# Reshaping a nanobody interface with an ArsR family regulator

An aspartate projects from a helix of the target, an ArsR family transcriptional regulator from Aurantimonas, offering a charged group near a largely nonpolar patch of strands. The binder is a nanobody of 123 residues. All structures and binding effects described here are computed, not measured.

Target sequence: MSDNPDLRNLGLTPTRIFLMHRLNEGPEEDCVGLEMNEMTGRELHTADYLTGAKLAEVVPGWRMTFWYRLTPRGREMMQVLSALGL

Starting nanobody: QVQLQESGGGLVQPGGSLRLSCAASGFTSNVILMNWVRQAPGEGREWVSSITGFSGVTYYADSVKGRFTIARDNVKNTLYLLMDSLKSDDTAVYYCARLQLSSSGSGNVEESWGQGTQVTVSS

Modelled complex:
């Protein structure tokens, strides 16, 4: 049920969609994402995929921390996913 | 354990170019992010550029965009920073920094830093 062939053709597997939701938590104006030190190895590999797909990006934070957050394109995709009930 | 060593710094005139290198040795697998960070005298560390470990996506601070290029050579386990159109404000010690998954199998992210290489831009 969570596997949609059209979404997989776009490269959006259930695991990738789940991580996009995690990156989208909180108010849009905060858009802070997740710190790499708080992510698992599987999440980091998935985030790297999303970064190559231009749905996520790396952002430096204070005290030289590094974060993944959704790009504007990623946030637009979240709207599409929400309309599909995903 | 990974060890990082920067090289290629030096004294250069404004408008000049340098190529910095950062050689990685030891446990060099499972890299998540490779970075250049600089620190000018009396100032805090400033992020310069990053490249992602698998997909190779590059990022640049606004202050260096269009002038600096980050690159990597996975065969030599070496990170590069090609610096063009250098300005006096680029004077700093340049560090490479690396985030990778721990070799211990814990799944933790480890952060490693080199000792730095001095870049001085002076007329």
């Amino acid at each position: 049920m969570s596997d949609n062939p059209d979404l997989r053709n776009l490269g959006l597997t259930p695991t990738r969609i789940f991580l996009m939701h995690r990156l989208n938590e909180g108010p849009e104006e905060d858009c802070v994402g997740l710190e790499m030190n708080e992510m698992t190895g599987r999440e980091l590999h998935t985030a790297d995929y999303l970064t190559g797909a231009k749905l996520a990006e790396v952002v430096p934070g204070w005290r030289m921390t590094f974060w993944y957050r959704l790009t504007p394109r990623g946030r637009e995709m979240m709207q599409v996913l929400s309309a599909l009930g995903l | 354990q990974v060890q990082l060593q920067e090289s290629g710094g030096g004294l250069v005139q404004p408008g000049g170019s340098l190529r910095l290198s950062c050689a990685a040795s030891g446990f060099t697998s499972n890299v998540i992010l490779m970075n250049w960070v600089r620190q000018a005298p009396g100032e805090g560390r400033e992020w310069v550029s990053s490249i992602t470990g698998f997909s190779g996506v590059t990022y640049y601070a606004d202050s260096v965009k269009g002038r600096f290029t980050i690159a990597r050579d996975n065969v030599k386990n070496t990170l590069y920073l090609l610096m063009d159109s250098l300005k006096s404000d680029d004077t700093a010690v340049y560090y490479c920094a690396r985030l990778q998954l721990s070799s211990s199998g814990s799944g933790n992210v480890e952060e490693s830093w080199g000792q730095g290489t001095q870049v001085t831009v002076s007329s």

Numbering runs sequentially along each chain, not by an antibody convention. Initially, the binder's CDR2 loop hydrogen bonds to that aspartate, D48, while CDR1 meets target M36, L44, V58 and F66. CDR3 reaches target N37, G41 and F66, and the framework covers P60, M64 and F66. Every swap alters the binder, starting from the baseline, the best design so far.

## F to Y at position 54

Following this swap, the complex is predicted to be less stable. Binder F54 in CDR2 hydrogen bonds to target D48 through its backbone. Tyrosine could do the same, but the variant cannot be placed reliably, so the cost of its hydroxyl is unexplained. F54 stays.

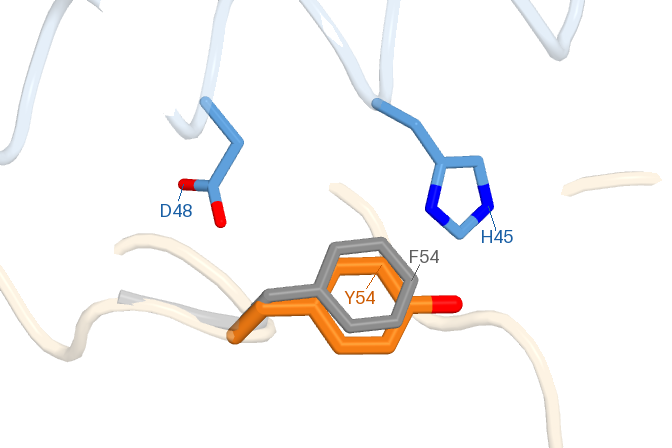
F to Y at position 54 near target H45 and D48, with the old side chain gray, the new one orange and target residues blue. In every panel, a dashed line is a polar contact in that particular model; only those that persist from model to model count as bonds in the text.

## F to K at position 54 and S to H at position 55

With these swaps, the binder is expected to bind far less avidly. Both original residues hydrogen bond to target D48. Although lysine might seem to suit an aspartate, no dependable arrangement emerges. Neither swap can be blamed alone, and both are dropped.

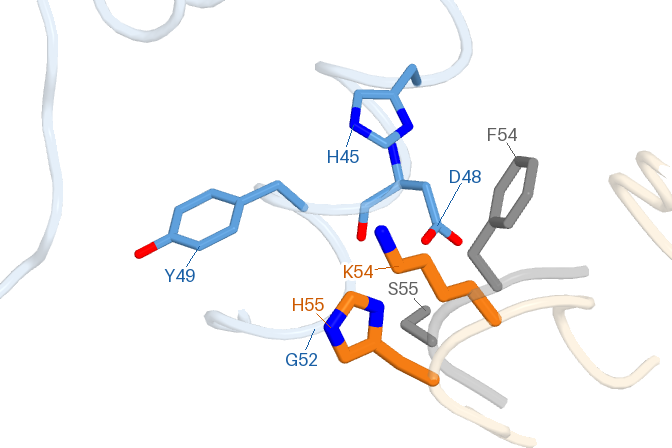
F to K at position 54 and S to H at position 55, with target H45, D48, Y49 and G52.

## S to Y at position 55

Predicted binding strength seems level with the baseline. Tyrosine keeps the backbone hydrogen bond to target D48 but trades serine's side-chain bond for packing. Binder T52 now bonds to D48 and binder F54 meets target H45, which may compensate. S55 remains.

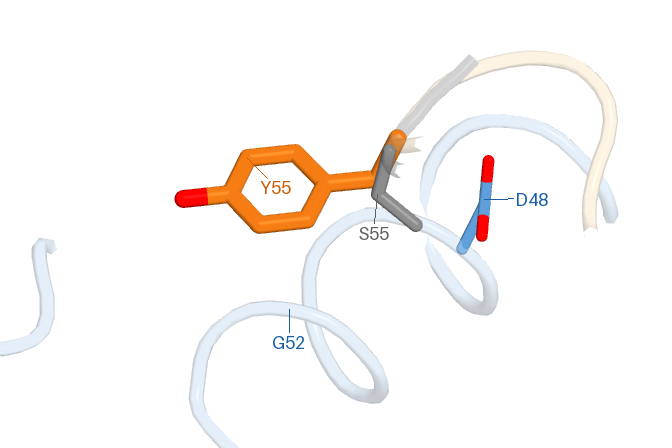
S to Y at position 55, beside target D48 and G52.

## N to G at position 35

The modelled interaction loses much of its strength. Binder N35 in CDR1 rests against target F66, whereas the glycine design finds no convincing placement. Removing the side chain may leave a cavity or loosen the nanobody locally. N35 is kept.

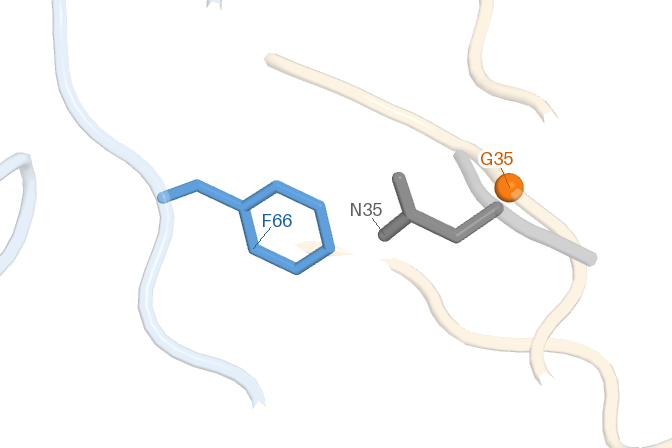
N to G at position 35, beside target F66.

## L to F at position 33

The computed interface after this swap is plausibly less stable. Binder L33 in CDR1 nestles among target M36, V58 and F66. Phenylalanine also reaches Y68, but binder N35 and W47 lose contact with F66, suggesting that the ring displaces its neighbors. The baseline stands.

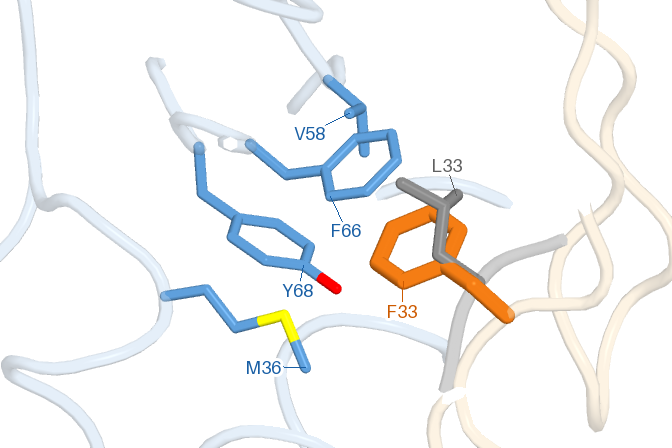
L to F at position 33, among target M36, V58, F66 and Y68.

## G to R at position 107

This swap is predicted to enhance affinity greatly. Binder G107 in CDR3 only grazes target G41. Arginine lies against target N37, and binder N108 gains packing and a hydrogen bond to the backbone of target M39. Replacing flexible glycine may help organize the loop. This design becomes the baseline.

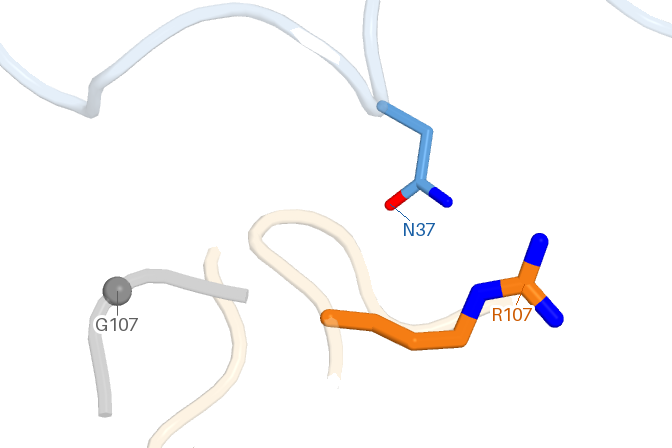
G to R at position 107 near target N37, with the old binder laid onto the new pose.

## L to M at position 33

Following this swap, the modelled complex is far less stable. Leucine's contacts with target M36, V58 and F66 give way to an uncertain binding mode. Methionine is also nonpolar, so leucine's branched shape probably matters. L33 stays.

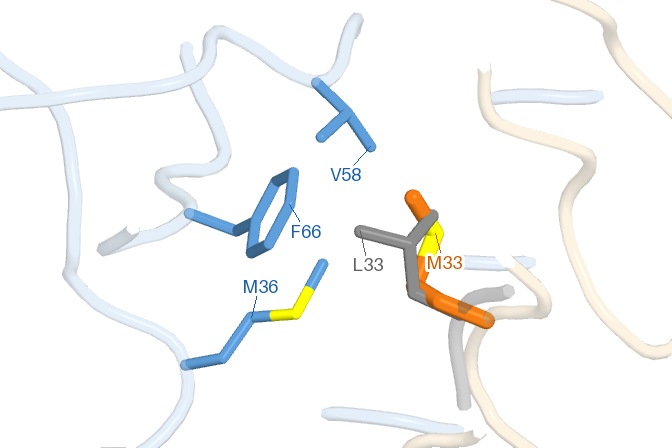
L to M at position 33, among target M36, V58 and F66.

## V to N at position 109

With this swap, the binder is predicted to bind far less avidly. Binder V109 in CDR3 presses against target M36 and N37. Asparagine adds a hydrogen bond to the M36 backbone but forfeits that packing, and binder N108 loses its bond to target M39. The polar gain apparently cannot repay these losses, so valine remains.

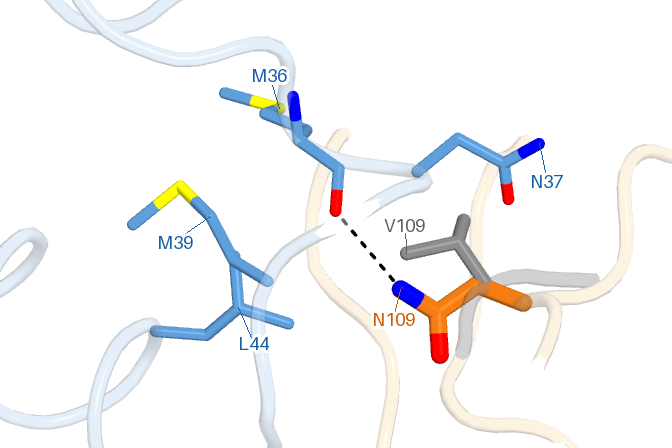
V to N at position 109, with target M36, N37, M39 and L44.

## L to V at position 33

Computed binding strength seems far lower than for the baseline. Valine, a carbon shorter than leucine, holds no lasting contact with target M36, V58 or F66. Branching without reach appears insufficient, and the swap is discarded.

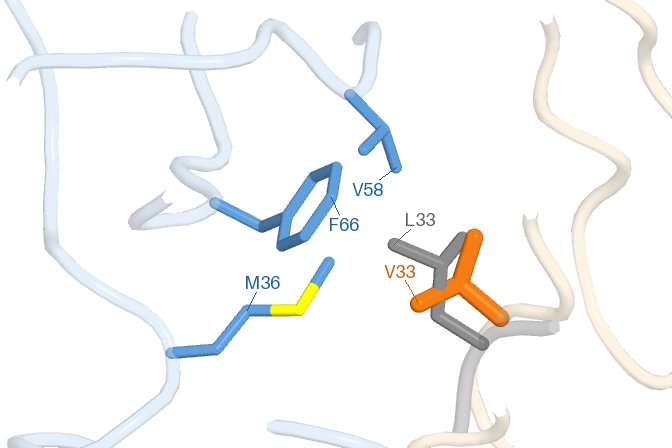
L to V at position 33, with target M36, V58 and F66.

## L to F at position 33, alongside R107

The predicted interaction loses considerable strength against the baseline. This time, replacing leucine at the target's M36, V58 and F66 patch leaves no trustworthy complex. Excess bulk would fit both phenylalanine results. Leucine is retained.

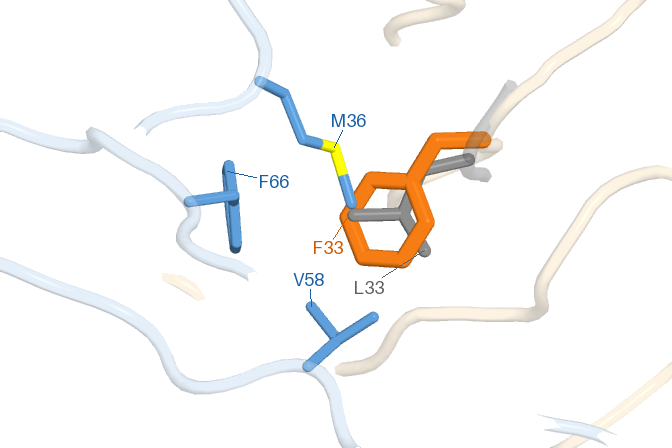
L to F at position 33, near target M36, V58 and F66.

## F to I at position 54

The modelled interface after this swap is plausibly more stable. Isoleucine preserves the backbone hydrogen bond and packing with target D48 and adds contact with target H45. A compact, branched side chain may fit this helix better than a ring. I54 joins the baseline.

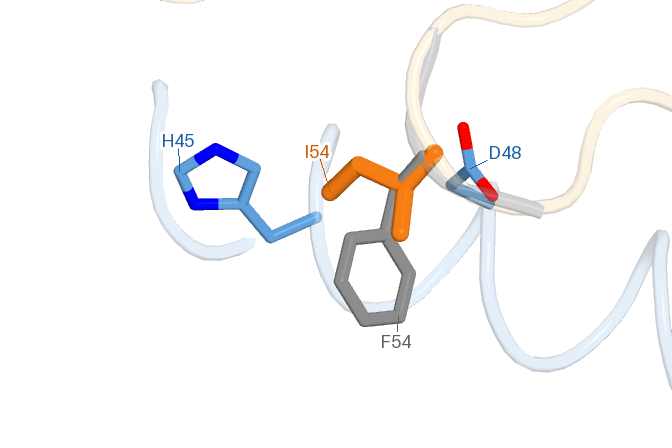
F to I at position 54, beside target H45 and D48.

## N to S at position 30 and S to H at position 55

Together, these swaps sharply reduce predicted affinity. Binder N30 in CDR1 brushes target H45, while serine has no consistent partner. Binder H55 keeps the hydrogen bonds to target D48 and also meets Y49 and G52, so the contacts do not explain the loss. Both designs containing H55 fare badly, but neither isolates it. The pair is dropped.

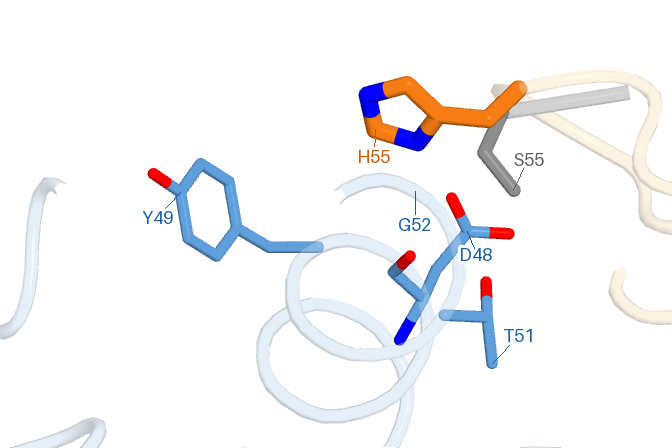
S to H at position 55, with target D48, Y49, T51 and G52.

## Y to Q at position 59

Following this swap, the complex is expected to be about equally stable. In CDR2, glutamine loses tyrosine's contact with target E57 but still touches V58 and hydrogen bonds to its backbone. The ring therefore seems dispensable, though Y59 stays.

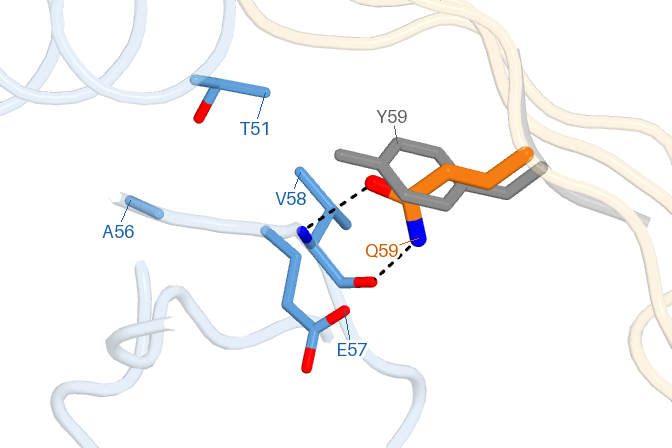
Y to Q at position 59, with target T51, A56, E57 and V58.

## I to L at position 32

With this swap, the modelled binder may well bind less avidly. Both isomers touch target L44 from CDR1, so the contacts offer no clear cause, although the shifted branch point may alter the fit. I32 is kept.

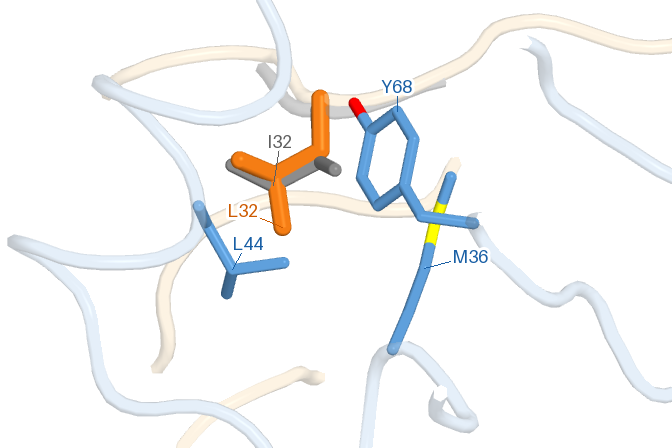
I to L at position 32, near target M36, L44 and Y68.

## R to T at position 107

Predicted binding strength seems level with the baseline. In this baseline, arginine has no persistent target contact, and threonine makes none either. The earlier gain may thus owe more to replacing glycine than to adding charge. R107 carries forward.

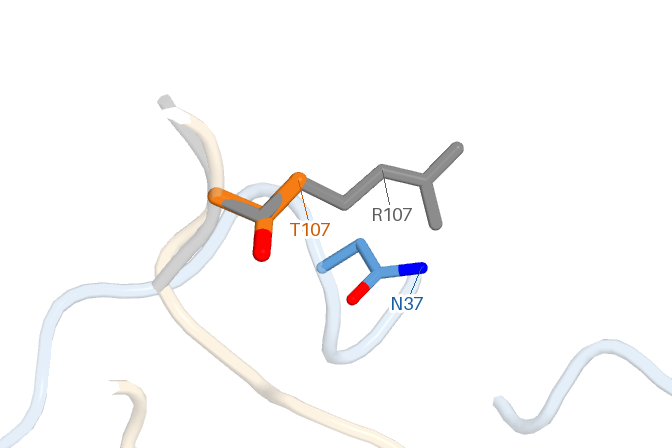
R to T at position 107, near target N37.

## L to N at position 33 and L to F at position 99

The computed interaction weakens greatly. Binder L33 and L99, the latter in CDR3, both lean on target F66, and the variant has no credible placement. A polar amide in the nonpolar patch is a likely cost, but the effects cannot be separated. Both leucines stay.

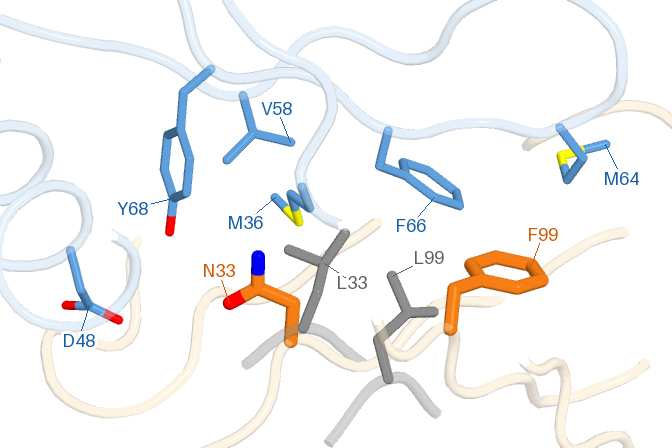
L to N at position 33 and L to F at position 99, laid onto the earlier design's pose, near target M36, V58, M64 and F66.

## I to H at position 32

The interface after this swap is predicted to be far less stable. Isoleucine gives target L44 a nonpolar partner, whereas the histidine design cannot be positioned with confidence. A flat, polar ring probably suits that leucine poorly. The baseline is unchanged.

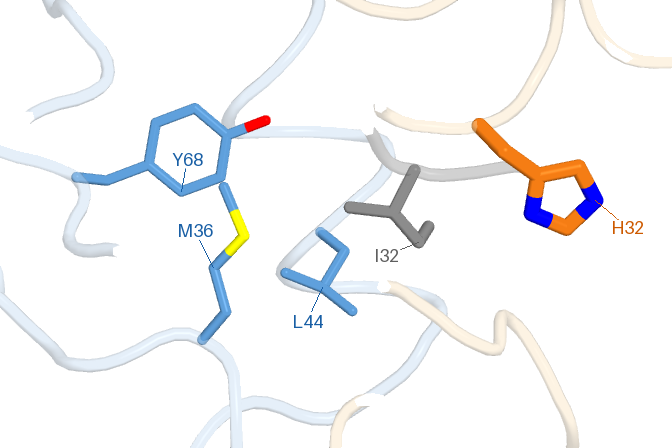
I to H at position 32, near target M36, L44 and Y68.

## G to A at position 53 and E to M at position 111

This pair enhances predicted affinity. Binder G53 and E111 only skim target D48 and M64, respectively. Now A53 in CDR2 forms a backbone hydrogen bond to D48, and M111 in CDR3 lies against target F66, a suitable partner for a nonpolar chain. Binder L99 shifts from F66 to target M36, which binder L33 releases, and binder N108 gains hydrogen bonds to target N37. Either swap could be responsible, and both enter the baseline.

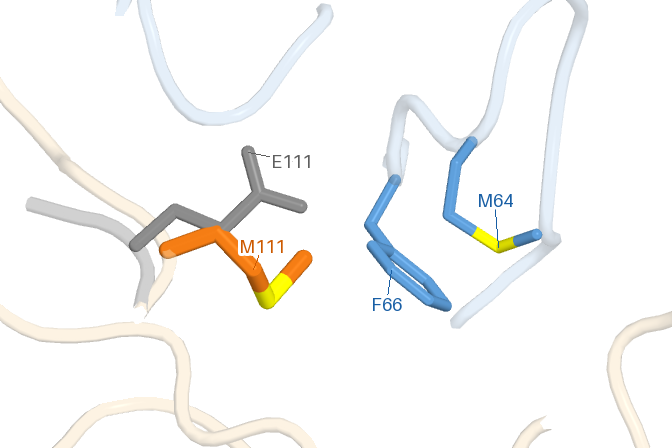
E to M at position 111, beside target M64 and F66.

## I to L at position 32 and I to V at position 54

Following these swaps, the modelled complex is about equally stable. Binder L32 still meets target L44, while V54 keeps its hold on target D48 but loses H45. Binder L99 regains target F66, perhaps offsetting the earlier cost of L32. Neither swap is adopted.

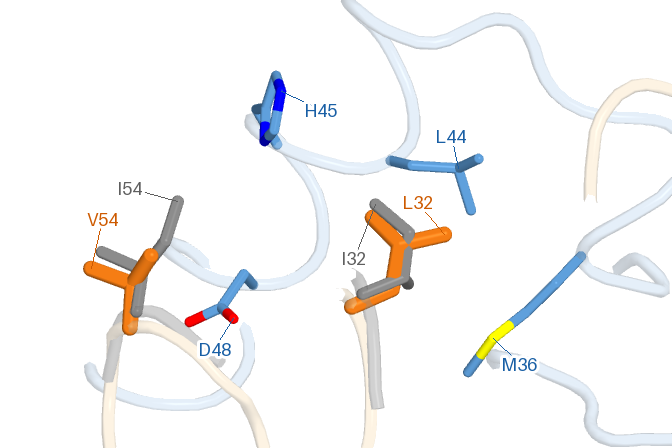
I to L at position 32 and I to V at position 54, with target M36, L44, H45 and D48.

## The resulting nanobody

The best design carries G to A at position 53, F to I at position 54, G to R at position 107 and E to M at position 111. Its interface is confidently modelled, and its predicted binding is far stronger than at the start.

Final sequence: QVQLQESGGGLVQPGGSLRLSCAASGFTSNVILMNWVRQAPGEGREWVSSITAISGVTYYADSVKGRFTIARDNVKNTLYLLMDSLKSDDTAVYYCARLQLSSSGSRNVEMSWGQGTQVTVSS

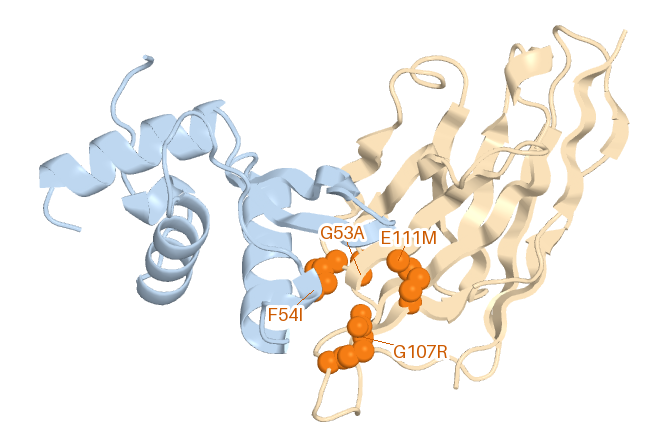
The whole final complex, with the target pale blue, the binder pale orange and side chains that differ from the start as orange spheres.

Against the target's nonpolar surface, the predictions favor closely fitted aliphatic side chains: binder L33 at V58 and F66, I32 at L44, and V109 at M36. They also favor keeping binder N35 beside target F66, while framework V37, W47 and W113 supply further, untested packing.

Around target D48, they favor CDR2 backbone hydrogen bonds and a branched, nonpolar residue at position 54. Binder A53 and M111 are supported as a pair. Position 59 accepts tyrosine or glutamine to bond with the target's V58 backbone, and position 107 accepts arginine or threonine.

The predictions disfavor glycine at binder positions 35 and 107, polar replacements at 32 and 109, and every tested departure from L33. Added contacts alone are a poor guide, especially when they come at the expense of existing packing.